The target, an acyltransferase from Enterobacteriaceae: MEAETYIGPNCLIGPNVVIKKFAIIGPNVSVVGHDHIFDKVGVPIIYSGRPHGEAKTYIGKDAWIGAGSIILSGVNIGSGAIVAAGSVVTKNIPECTIYGGVPARFIKNRFSEDDKMKHLNLIENENLTGDYCE

The starting design, a 78-residue minibinder: SDDILVAANQTVTVRRGGRSLDVSVLIIRFEDRLAVTATANGRRKVYILPKSDPRYGADFIDVRDEFAERRAAEVLAQ

Folding the sequences together gives this model.
Amino acid sequence: MEAETYIGPNCLIGPNVVIKKFAIIGPNVSVVGHDHIFDKVGVPIIYSGRPHGEAKTYIGKDAWIGAGSIILSGVNIGSGAIVAAGSVVTKNIPECTIYGGVPARFIKNRFSEDDKMKHLNLIENENLTGDYCE
Amino acid sequence: SDDILVAANQTVTVRRGGRSLDVSVLIIRFEDRLAVTATANGRRKVYILPKSDPRYGADFIDVRDEFAERRAAEVLAQ
């Protein structure tokens, strides 16, 4: 296995995802899609179909998705972002931010703005190496 | 590119005769290949399948089950 991304046990992620290098996906993480239309009066949800088109979900470089989190299909997780364990992510998460909860909300920035820009620039290096850990 | 397009990491119990073996199967689809890592009794094996292989676009449950059965058979034959 490539040492640049970790996918924890009991994950089901895809289709219609892109996971970038250096991402850490904790155990029991899922990206859930296939939302049904639910606002047709008189039509049970199971018979309502789904919206057209497929939403793509991006998990950015160096993103860390905490164990047990659920990510709605179509949400983008920014590079360097962290999702606290047990979160339900319903909206896009900006780069280098920490979100958590059900539904996930902003907790804090990972870096100062200057350090964020440095960090993001440096992790674009595709030849970065380091010790792999689970 | 090394972007991951599908990732699944699940454990399947394989039953062969009166024997039972848990196999952890990690499936990663890249743009140009499918990587399947199957581990049973601590014995890990990585299978790399080219994009031309029919399993590349197959349902991940079918791929998972196929490689869980294959790995269990290999490990139990040792």

The site lay within target residues 1 to 21, a run of short strands and loops. The binder's first strand ran along it, with Ile4, Ala7 and Asn9 making backbone hydrogen bonds to the target. All structures and outcomes here were predicted by computation, not measured. Each variant was made from the current lead, the best design up to that point, and every change was in the binder.

The first variant combined Asp3Ile and Gln10Leu. Asp3, in the opening loop, rested against target Val18 and formed a salt bridge with target Lys20, while Gln10 only grazed target residues 10 to 12. Predicted binding was judged worse than for the start. No reliable pose emerged, but losing the salt bridge was a plausible cost.

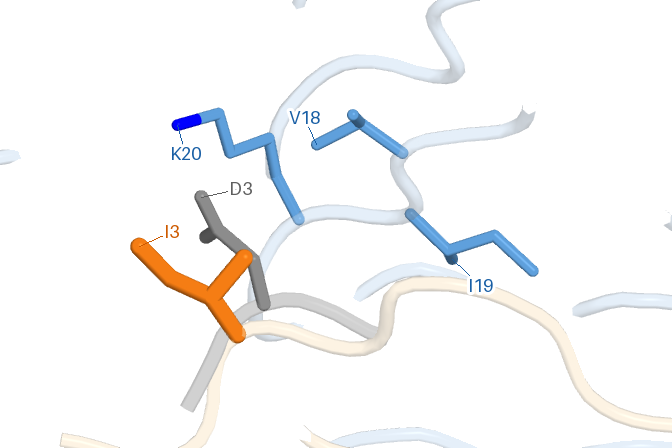
Asp3Ile laid onto the earlier pose, with the old side chain gray, the new one orange, and target Val18, Ile19 and Lys20 blue. In every panel, a dashed line is a polar contact in that particular model; a bond that most other predictions lack is treated as absent in the text.

Ala35Arg changed a third-strand residue that had no steady target contact. Predicted affinity improved, and this became the current lead. Arg35 lay against target Met1, so its length probably bridged a gap that alanine could not.

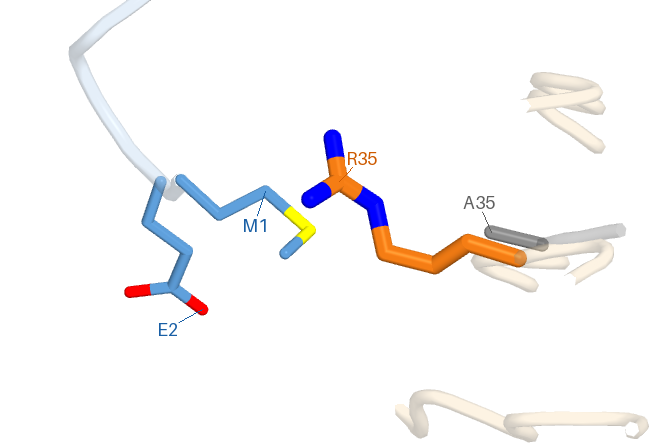
Ala35Arg with target Met1 and Glu2.

Leu5Arg replaced a first-strand leucine that brushed target Gly14, Pro15 and Val17. Relative to the current lead, modelled affinity fell. The arginine reached target Val18 but also sat near target Lys56, and repulsion between the positive charges likely outweighed the added packing.

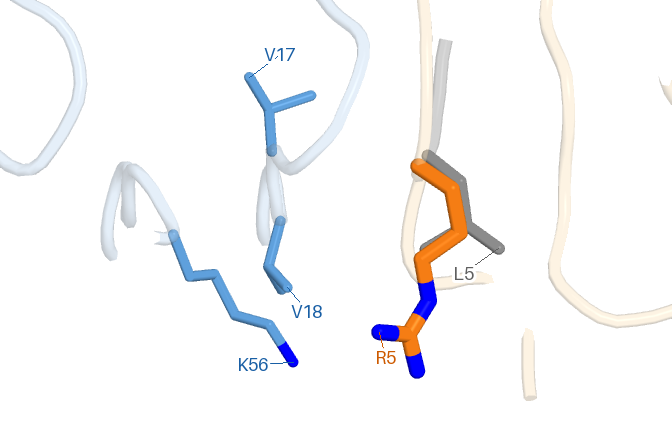
Leu5Arg with target Val17, Val18 and Lys56.

Asp2Glu came with Arg33Glu. Asp2, in the opening loop, sat near the similarly charged target Glu4, and Arg33, on the third strand, had no lasting contact. The short version: far worse predicted binding. The complex could not be placed confidently, so the contacts offered no explanation.

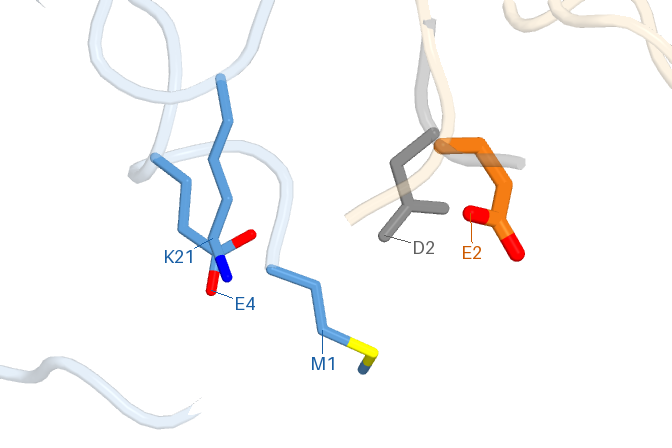
Asp2Glu with target Met1, Glu4 and Lys21.

Asn9Phe was paired with Leu26Trp. Asn9 lay against target Gly8 and Pro9, hydrogen-bonded to the backbone of target Ile7 and Gly8, and paired its own backbone with target Asn10 and Cys11. Leu26, on the second strand, touched target Ile7. Against the current lead, computed binding was judged far worse. There was no dependable pose, and two bulky rings may have crowded this loop.

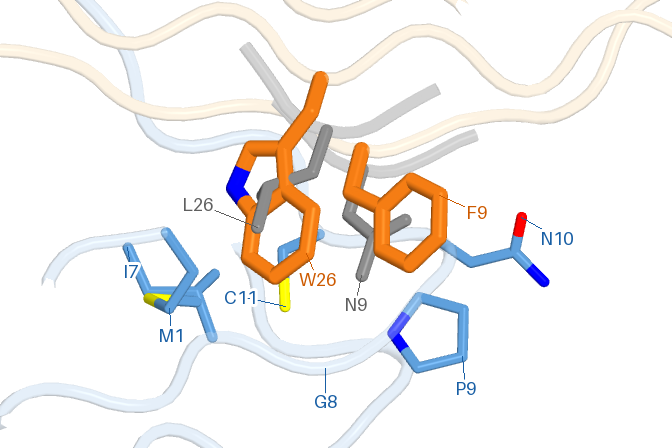
Asn9Phe and Leu26Trp with target Met1 and Ile7 through Cys11.

Asn9His altered the same loop-binding asparagine on its own. Predicted affinity was essentially unchanged, and the lead kept Asn9. Histidine reproduced all its contacts, presumably because it too can donate a side-chain hydrogen bond.

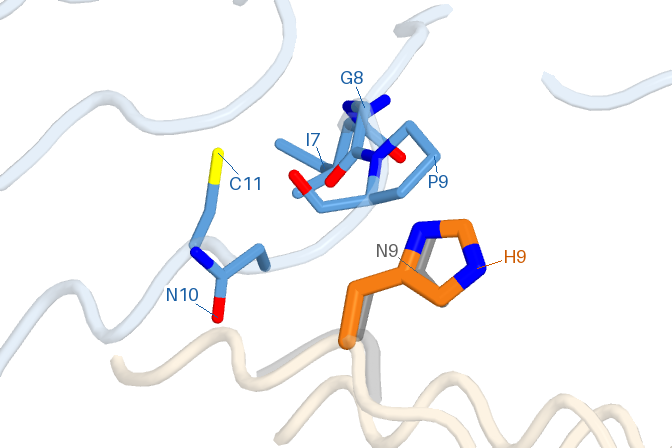
Asn9His with target Ile7 through Cys11.

Asn9Thr with Arg35Val replaced both that asparagine and the arginine touching target Met1. Expected affinity fell steeply, and no pose was trustworthy. Threonine may have been too short to reach the target backbone, and valine too short to reach Met1.

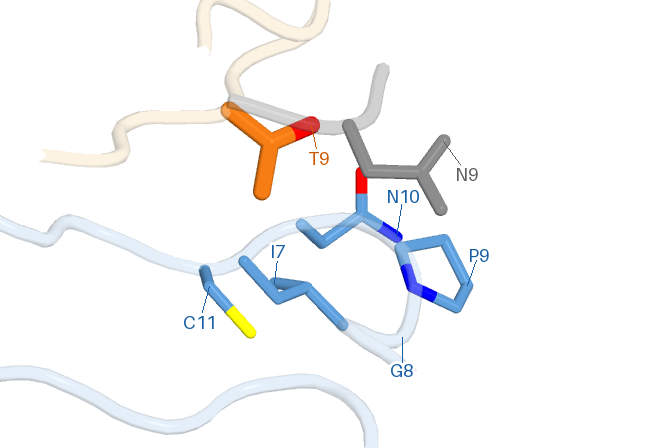
Asn9Thr with target Ile7 through Cys11.

Leu76Phe and Gln78Arg changed the end of the binder's helix and its tail, neither in steady contact with the target. In short, binding was predicted to be far worse. No clear pose formed, and the interface contacts did not explain the loss.

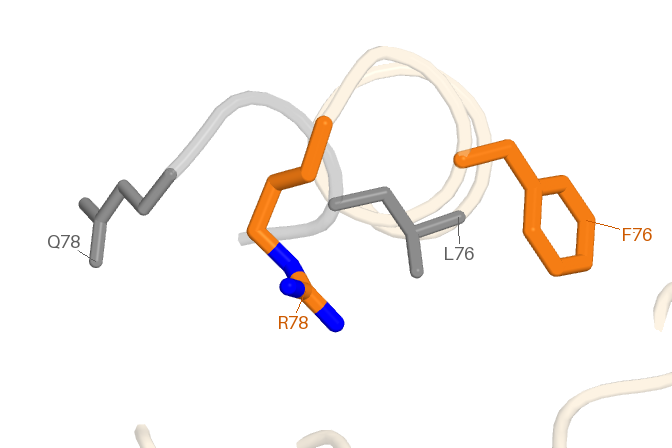
Leu76Phe and Gln78Arg, with no target residue near enough to draw.

Asn9Trp and Leu26Phe replaced the asparagine on the target's Gly8 loop and the leucine beside target Ile7. Modelled binding was judged far worse than the current lead's. The pose was uncertain, though crowding by either larger side chain seemed plausible.

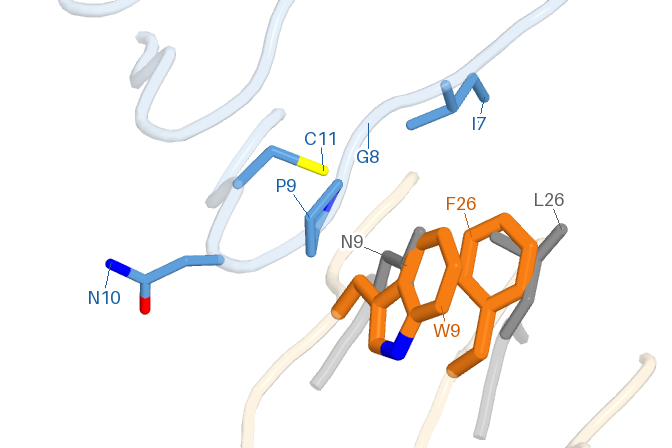
Asn9Trp and Leu26Phe with target Ile7 through Cys11.

Asn9His returned alongside Phe60His. Asn9 held target residues 7 to 11, while Phe60, on the helix, leaned on target Leu12. Predicted affinity improved, and both changes joined Arg35 in the lead. Each histidine kept its predecessor's contacts. Since Asn9His alone had been neutral, the gain probably came from His60 or the pairing, although the contacts did not show why.

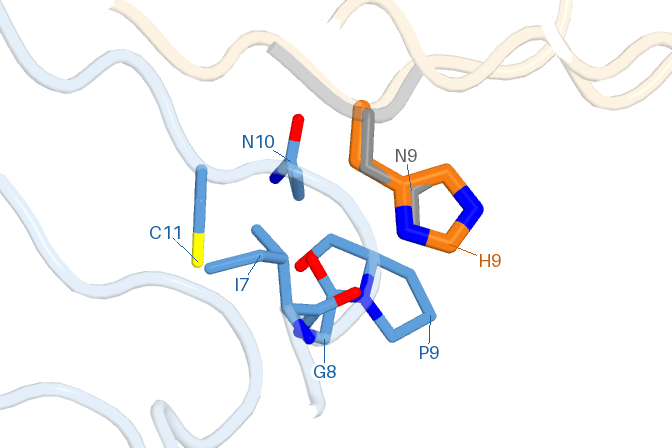
Asn9His with target Ile7 through Cys11.

Asp2Arg was combined with Leu26Val. In this lead, Asp2 formed a salt bridge with target Lys21 while staying near target Glu4, and Leu26 still met target Ile7. Computed affinity dropped sharply, leaving no credible pose. Arginine may have repelled the lysine, or valine may have fallen short of the isoleucine.

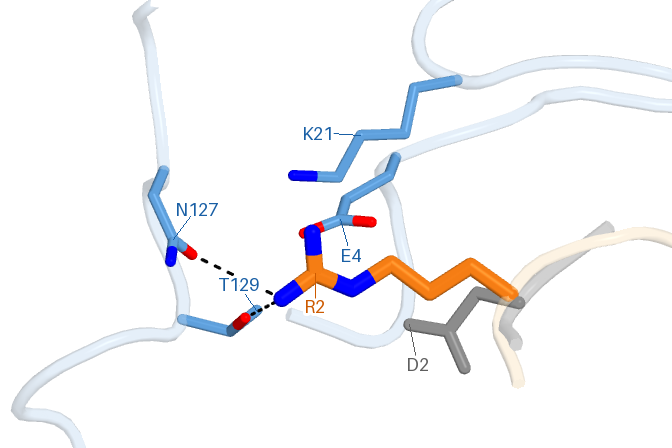
Asp2Arg with target Glu4, Lys21, Asn127 and Thr129.

Asp2Leu and Leu5Ser replaced that same aspartate and the leucine now skimming target residues 13 to 18. The upshot: much weaker expected binding. With no settled pose, the lost charge pair and the lost nonpolar surface both remained possible causes.

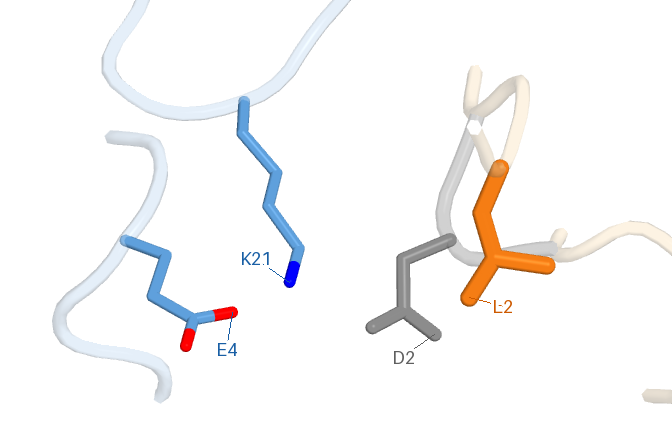
Asp2Leu laid onto the earlier pose, with target Glu4 and Lys21.

Asp3Met with His60Leu changed the partners of target Lys20 and Leu12, respectively. Set against the current lead, predicted binding was judged far worse. The binder could not be placed reliably. As in the first variant, a nonpolar residue 3 could form no salt bridge, but His60Leu may also have contributed.

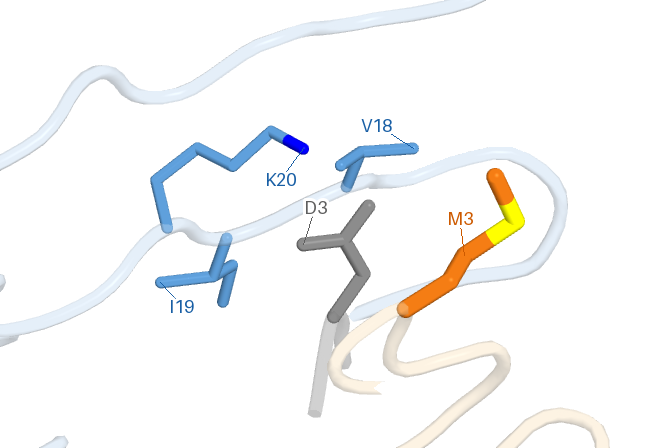
Asp3Met with target Val18, Ile19 and Lys20.

Asp3Glu and His9Val changed the aspartate paired with target Lys20 and the histidine bonded to the backbone of target Ile7 and Gly8. Modelled affinity was greatly reduced, without a convincing pose. Glutamate kept the charge whereas valine had no side-chain hydrogen bond to offer, making His9Val the likelier, though unproven, cause.

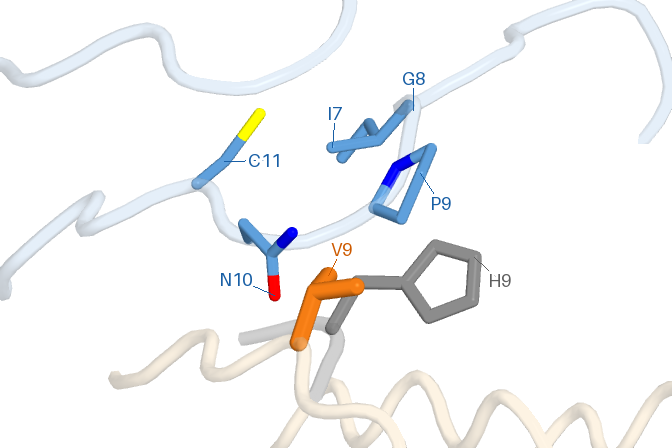
His9Val with target Ile7 through Cys11.

Ile4Glu and Ala7Ile both lay on the first strand. Ile4 nestled against target Thr5 and Ile19, pairing backbones with the latter, while Ala7 touched target Ile7 and paired with target Ile13. Predicted affinity fell a long way, and the pose was unresolved. A charge in a largely nonpolar spot, or extra bulk at binder position 7, could have disrupted the pairing.

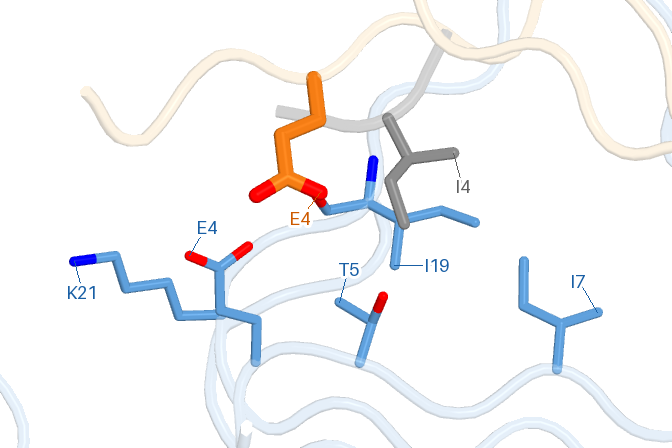
Ile4Glu with target Glu4, Thr5, Ile7, Ile19 and Lys21.

Ala7Ile alone changed the alanine next to target Ile7 and Ile13. Put briefly, computed binding was far worse. No firm pose emerged, but the branched side chain probably did not fit where the backbones met. This change could therefore account for the previous loss, leaving the effect of Ile4Glu unknown.

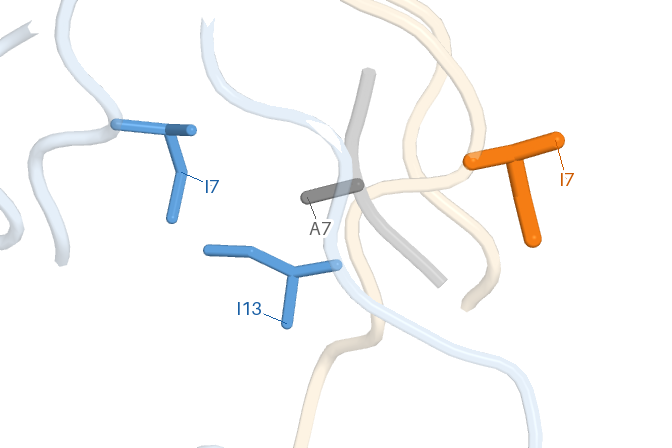
Ala7Ile laid onto the earlier pose, with target Ile7 and Ile13.

Ala7Gly removed the methyl group that touched target Ile7. Predicted binding was judged worse than the current lead's. Glycine kept the backbone bond to target Ile13 but lost the packing, suggesting a space suited to about one methyl group.

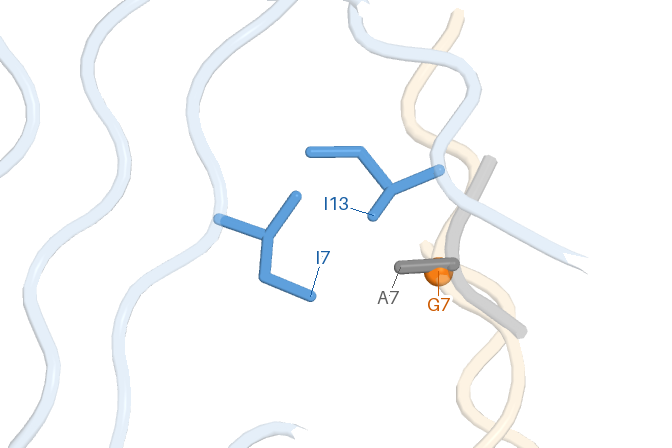
Ala7Gly with target Ile7 and Ile13.

Val6Phe came with Ile28Leu. Val6, on the first strand, rested on target Pro15, and Ile28, on the second, just reached target Ile7. Expected affinity improved, and both changes were kept. Phe6 lay against target Leu12 and Gly14 instead, while Leu28 still made only glancing contact. The broad ring may have covered more nonpolar surface, though neither change was tried alone.

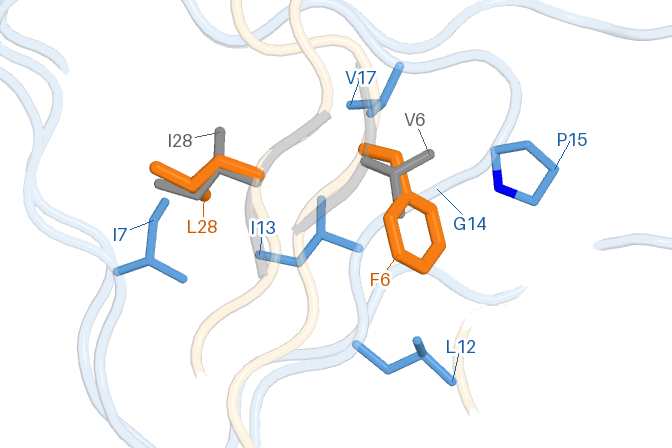
Val6Phe and Ile28Leu with target Ile7, Leu12 through Pro15, and Val17.

The best design overall carried Val6Phe, Asn9His, Ile28Leu, Ala35Arg and Phe60His. It was predicted to bind far better than the start, with a confidently modelled interface.

Its sequence: SDDILFAAHQTVTVRRGGRSLDVSVLILRFEDRLRVTATANGRRKVYILPKSDPRYGADHIDVRDEFAERRAAEVLAQ

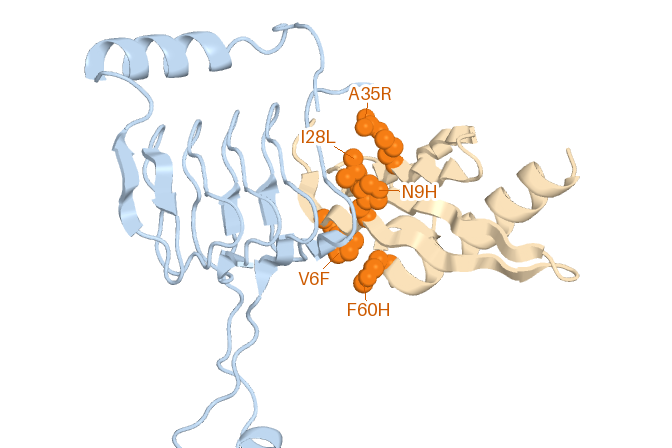
The final complex, with the target pale blue, the binder pale orange and side chains differing from the start as orange spheres.

The predictions favored a binder strand that paired with the target backbone through positions 4, 7 and 9. In the best design, nonpolar Ile4 lay against target Thr5 and Ile19. Position 7 did best with alanine, and position 9 with asparagine or histidine, both able to hydrogen-bond to the target loop. Around that core, binder Asp2 and Asp3 met target Lys21 and Lys20, Phe6 and His60 covered target Leu12, and Leu26 met target Ile7. Arginine was favored over alanine at binder position 35, although its contact with target Met1 was not a steady part of the final interface.

The clearest things to avoid were isoleucine or glycine at binder position 7 and a positive charge at position 5, near target Lys56. On the weaker evidence of paired changes, the predictions also disfavored replacing either aspartate, resizing Leu26, or putting phenylalanine, tryptophan or a beta-branched residue at position 9.